Student: The target is a bacterial ABM domain-containing protein, and the binder is a nanobody.

Target sequence: MWRSDDGPILFRNTMRITDGHLEEFRDAVRRAVEFVEAHGPQLMVDVFVDEERMVAHSYQLYRDSDAIREHWQLSDPYIRGVMEHCAVESFEVHGDPDDDIRAGLRPMAEGGVPLTITGRTVGFARFV

Starting nanobody, numbered sequentially along its chain: EVQLVESGGGLVQAGGSLRLSCVASGISLDNAITAWYRQPPGNERDWVATIMFGQTYYADSVKGRFTVSRDNAKNTLYLQMNSLEPEDTATYYCWDFLDDIWGQGTLVTVSS

Where do they meet?

Tutor: At a mostly helical site, with target W72, D76, I79 and R80 on one stretch and D100, G104, P107 and M108 on another. The structures are modeled, so every effect on binding is a prediction.

Student: The first trial is F53→Y/Y57→V/Y58→W, in the binder's CDR2. F53 rests on target W72, D76 and I79, Y57 covers P107 and M108, and Y58 grazes E110.

Tutor: Predicted affinity is much lower, so the starting design remains the parent sequence, the best so far. No reliable pose emerges, and no single edit can be blamed.

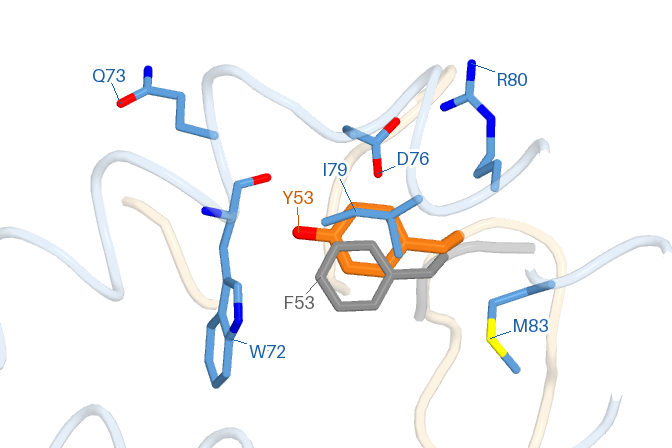
F53→Y overlaid on the earlier pose near target W72, D76 and I79, with the old side chain gray, the new orange and target residues blue. Here and below, any dashes link polar atoms that lie close in one sampled model; a bond that most other predictions lack is treated as absent in the text.

Student: What about F97→Y in CDR3? The phenylalanine lies against target W72, D100, I101 and G104.

Tutor: Predicted affinity increases greatly, and Y97 joins the parent sequence. The ring keeps those contacts except I101 and gains a hydrogen bond to the target's D100 backbone. The added hydroxyl probably anchors an already well-placed ring.

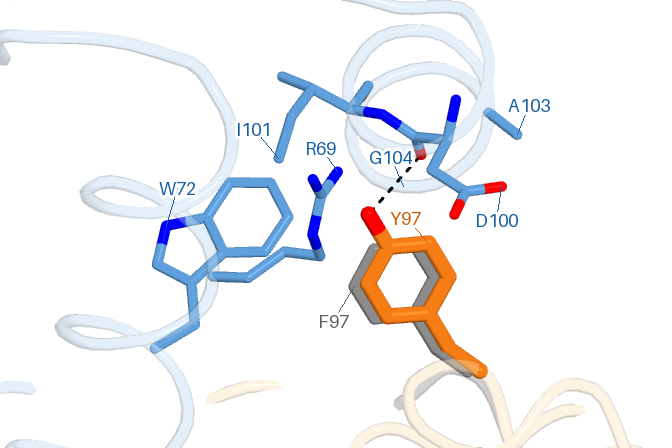
F97→Y beside target W72, D100 and G104.

Student: And if Y97→Q replaces that ring on target W72, D100 and G104?

Tutor: That is expected to hurt, so Y97 stays. Glutamine touches W72 and hydrogen-bonds to D100, but loses G104 and the backbone bond, while CDR1 contacts also shift. A flexible amide likely fills this space less well.

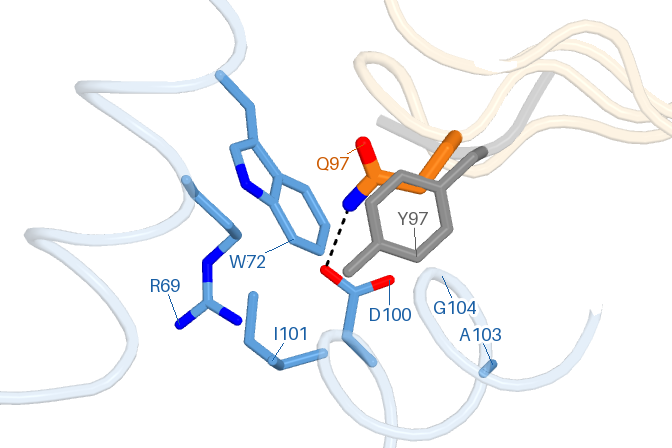
Y97→Q near target W72, D100 and G104.

Student: Next is N31→K/T56→L/L98→M. In CDR1, N31 touches target D76 and hydrogen-bonds to R80. CDR2's T56 has no lasting contact, and CDR3's L98 meets target Q73.

Tutor: Predicted affinity is higher, and all three are carried forward. M98 reaches target W72 as well as Q73, K31 only brushes D76 and R80, and L56 stays unengaged. Flexible methionine may add useful packing, but its share isn't isolated.

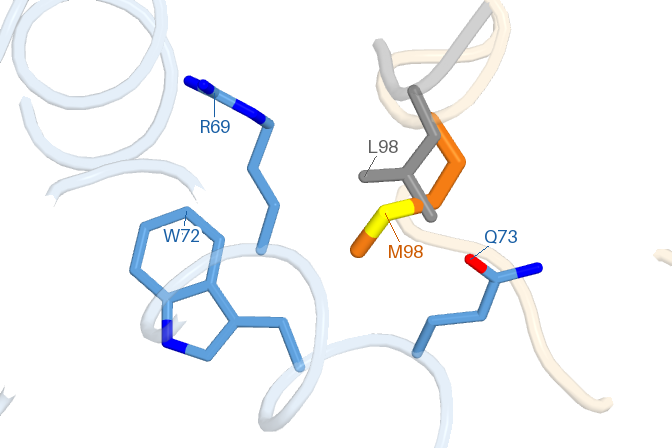
L98→M beside target R69, W72 and Q73.

Student: How does Y97→K fare? Here the tyrosine contacts target W72 and G104 and hydrogen-bonds to both the backbone and side chain of D100.

Tutor: Predicted affinity decreases sharply, and the edit is dropped. Lysine keeps the backbone bond and forms a salt bridge with D100, but leaves W72. Pairing charges apparently cannot replace aromatic packing here.

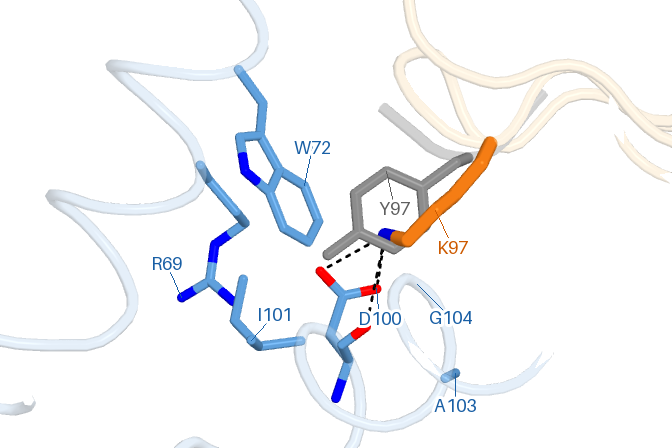
Y97→K near target W72, D100 and G104.

Student: And the reversal, Y97→F, starting from those same contacts?

Tutor: Predicted affinity is much lower, so tyrosine remains. Phenylalanine still sits against target W72, D100 and G104, but both hydrogen bonds vanish. Since only the hydroxyl differs, those bonds are the likely reason.

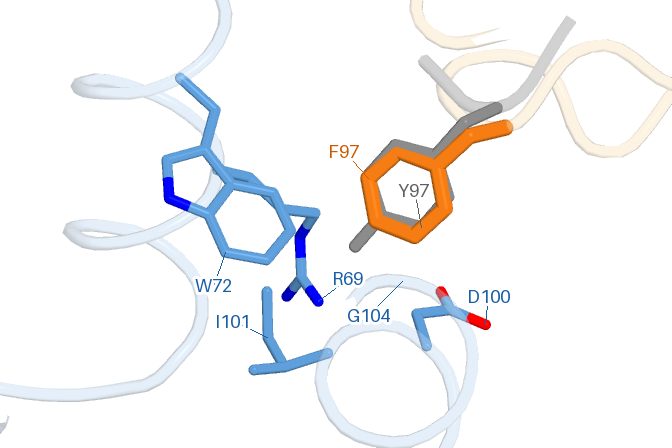
Y97→F beside target W72, D100 and G104.

Student: Take D30→S/Y57→M/Y58→A. Binder D30 holds target R80 by a salt bridge and a hydrogen bond from its own backbone. Y57 covers target P107 and M108, and Y58 skims E110 and G111.

Tutor: Together they are expected to hurt badly, and none is kept. S30 loses R80 and just grazes target D76, M57 preserves its packing, and A58 has no stable contact. This trial can't separate their effects.

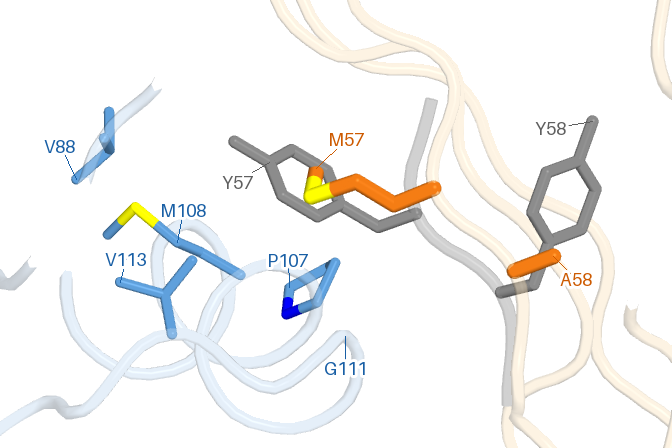
Y57→M/Y58→A near target P107, M108 and G111.

Student: What of F53→V/Y58→P/Y97→R? F53 sits on target W72, D76 and I79, Y58 brushes E110 and G111, and Y97 engages W72, D100 and G104.

Tutor: Predicted affinity is far lower, leaving the parent sequence unchanged. There is no trustworthy pose to read, though removing three aromatic rings plausibly costs packing.

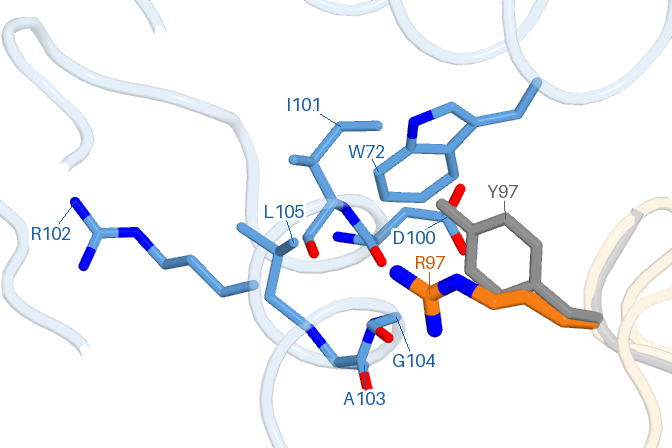
Y97→R overlaid on the earlier pose near target W72, D100 and G104.

Student: And D30→Y/F53→D/Y97→L? That changes the binder's partner for target R80 and both rings against target W72.

Tutor: Predicted affinity decreases steeply, and the set is discarded. The binder's placement is uncertain. Aspartate near target D76 might be repelled, and leucine's side chain can't hydrogen-bond to D100, but both explanations are conjecture.

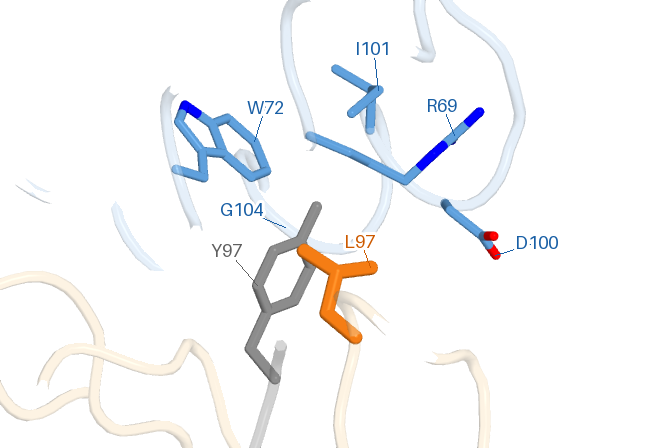
Y97→L near target W72, D100 and G104.

Student: What does D30→S do alone, given the aspartate's salt bridge and backbone bond to target R80?

Tutor: Predicted affinity is about the same, and D30 stays. Serine keeps the backbone bond without the salt bridge, which suggests that this charge pair adds little, as is common where water competes for the charges.

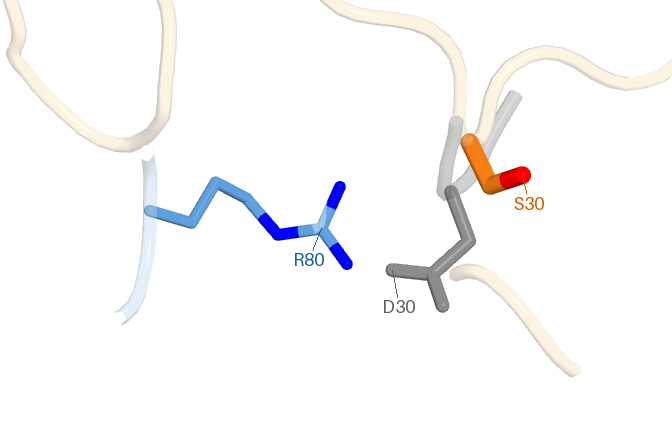
D30→S beside target R80.

Student: How about A32→P in CDR1? The alanine has no persistent contact with the target.

Tutor: It is expected to help, and P32 enters the parent sequence. Proline nestles against target W72 and D76. Its ring probably fills unused space and may also stiffen the loop.

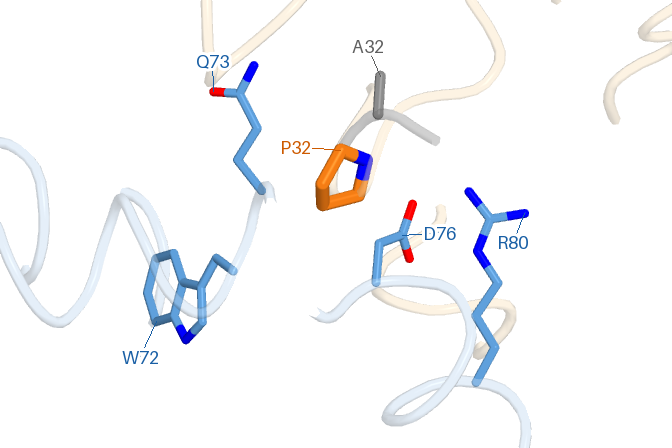
A32→P beside target W72 and D76.

Student: Then P32→R exchanges that ring on target W72 and D76 for a long, positive side chain.

Tutor: Predicted affinity is much lower, so proline stays. Arginine loses W72 and scarcely reaches D76, while binder K31 trades its bond to target R80 for contacts with D76 and P77. Compact shape seems to matter more than an opposite charge.

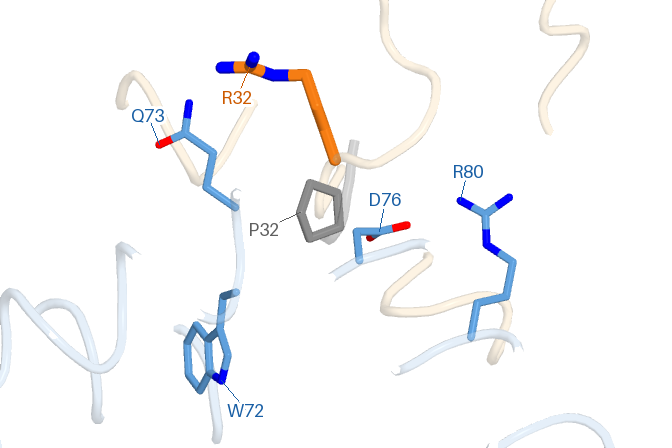
P32→R near target W72, D76 and R80.

Student: What happens with Y97→N? The tyrosine lies against target W72 and G104 and bonds to the D100 backbone.

Tutor: Predicted affinity decreases, and Y97 is retained. Asparagine makes only glancing contacts with target W72, D100, A103 and G104, probably because it is too short. The contacts don't explain why the amides cost less than phenylalanine.

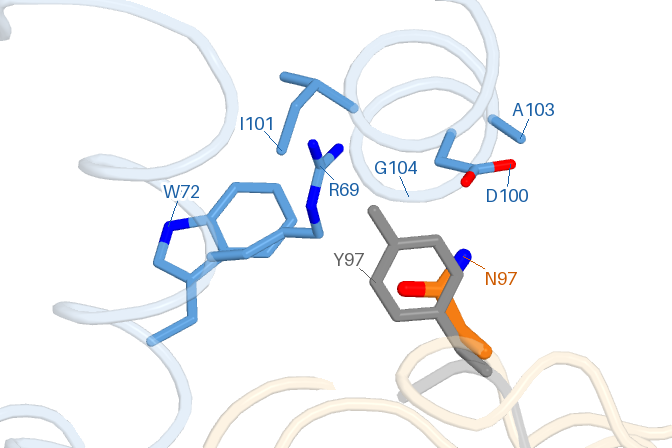
Y97→N near target W72, D100, A103 and G104.

Student: Consider D30→G/F53→M/Y57→W. D30 pairs with target R80, F53 meets W72, D76 and I79, and Y57 covers P107 and M108.

Tutor: The combination is expected to hurt greatly and isn't adopted. Without a dependable pose, contacts can't tell us why.

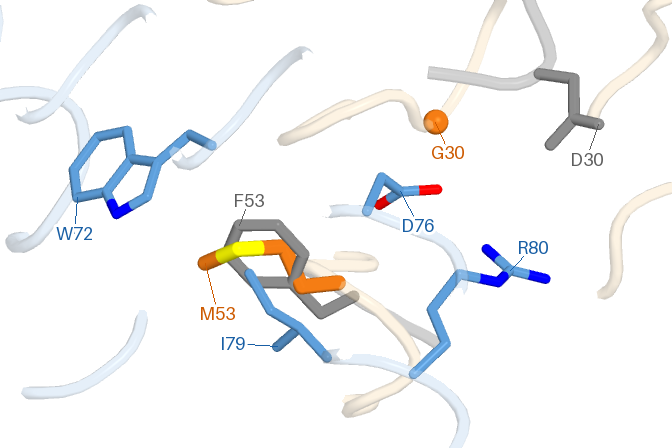
D30→G/F53→M near target W72, D76, I79 and R80.

Student: Y97→W puts a larger ring where tyrosine meets target W72, D100 and G104. What follows?

Tutor: Predicted affinity is essentially unchanged, so Y97 stays. Tryptophan keeps the D100 backbone bond, adds one to that side chain, and reaches target R69 and I101, while binder M98 loses W72. It too is an aromatic hydrogen-bond donor, which likely explains the tie.

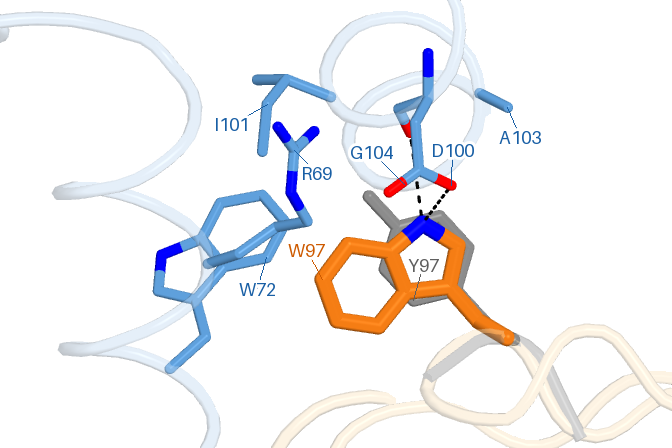
Y97→W among target R69, W72, D100 and I101.

Student: And K31→Y/P32→G/Y97→F? K31's backbone bonds to target R80, P32 rests on W72 and D76, and Y97 has its usual packing and D100 bond.

Tutor: Predicted affinity is far lower, and the parent sequence stands. Y31 touches target D76 instead of R80, G32 swaps its packing for a backbone bond to D76, and F97 lacks the D100 bond. Binder Y57 also loses target P107. Judging by its effect alone, Y97→F could account for much of this.

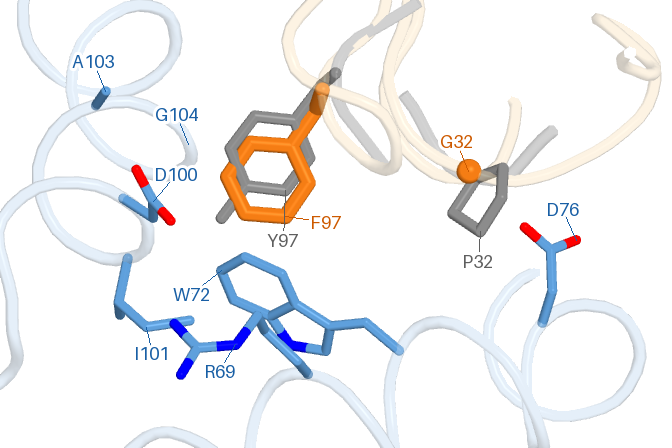
P32→G/Y97→F near target W72, D76 and D100.

Student: What about F53→Y by itself, where the ring sits on target W72, D76 and I79?

Tutor: Predicted affinity is lower, so F53 remains. Tyrosine keeps those contacts, adds target R80 and hydrogen-bonds to the W72 backbone, so the contacts don't explain the loss. Perhaps taking the hydroxyl out of water costs more than the bond repays.

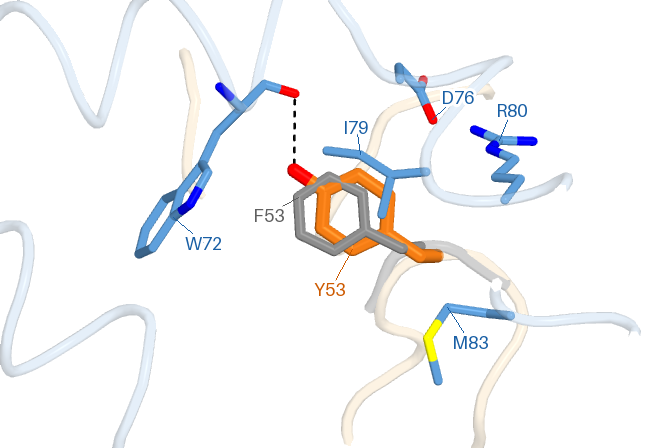
F53→Y beside target W72, D76, I79 and R80.

Student: Next door in CDR2 is G54→P. The glycine only grazes target R80.

Tutor: Predicted affinity decreases greatly, and glycine stays. Yet proline contacts target M83 and E84, binder F53 reaches R80, and binder Q55 bonds to the target's C86 backbone. The loop may need a backbone shape that glycine allows and proline strains.

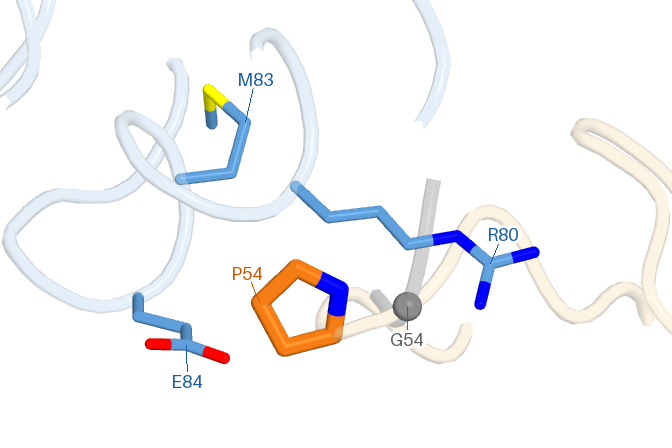
G54→P near target R80, M83 and E84.

Student: And Y57→M alone, replacing the ring over target P107 and M108?

Tutor: Predicted affinity hardly moves, and Y57 is kept. Methionine covers the same pair, so nonpolar packing seems sufficient. Since D30→S is also neutral alone, the loss with D30→S/Y57→M/Y58→A may come from Y58→A or from the combination.

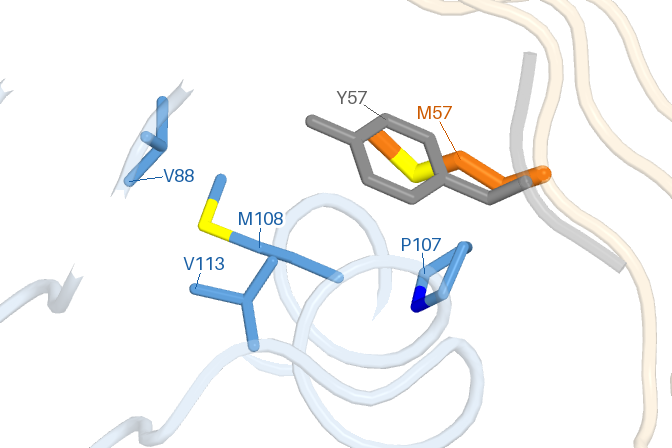
Y57→M beside target P107 and M108.

Student: Which design is best overall?

Tutor: The one carrying N31→K/A32→P/T56→L/F97→Y/L98→M. Its predicted affinity is much higher than the starting design's, and its interface is modeled with confidence.

Final sequence: EVQLVESGGGLVQAGGSLRLSCVASGISLDKPITAWYRQPPGNERDWVATIMFGQLYYADSVKGRFTVSRDNAKNTLYLQMNSLEPEDTATYYCWDYMDDIWGQGTLVTVSS

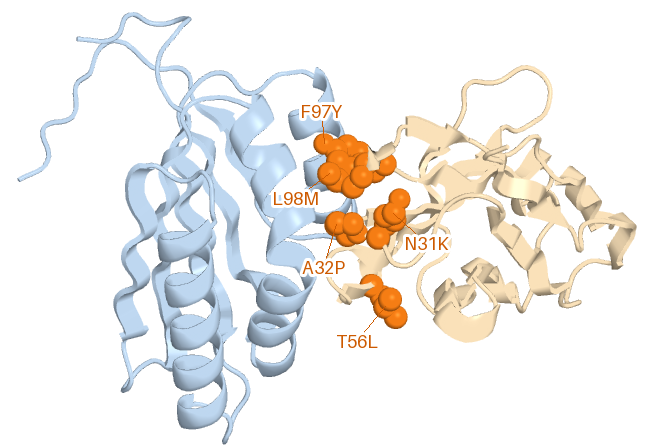
The final complex, with the target pale blue, the binder pale orange and side chains that differ from the start as orange spheres.

Student: So what does this target want from a binder?

Tutor: The predictions favor surrounding target W72 with nonpolar surface, here from binder P32, I33, F53, Y97 and M98. At binder position 97 they favor an aromatic ring that also donates a hydrogen bond to target D100, meaning tyrosine or tryptophan. Position 32 does best with compact proline, and 53 with phenylalanine. Position 57 accepts tyrosine or methionine over target P107 and M108, and 30 accepts aspartate or serine beside target R80.

They disfavor lysine, amides or a ring without a donor at 97, arginine at 32, an added hydroxyl at 53 and proline at 54. Replacing binder Y58 also looks risky, though it is never changed alone. Near target D76 and D100, the predictions reward a closely fitting ring over a positive charge.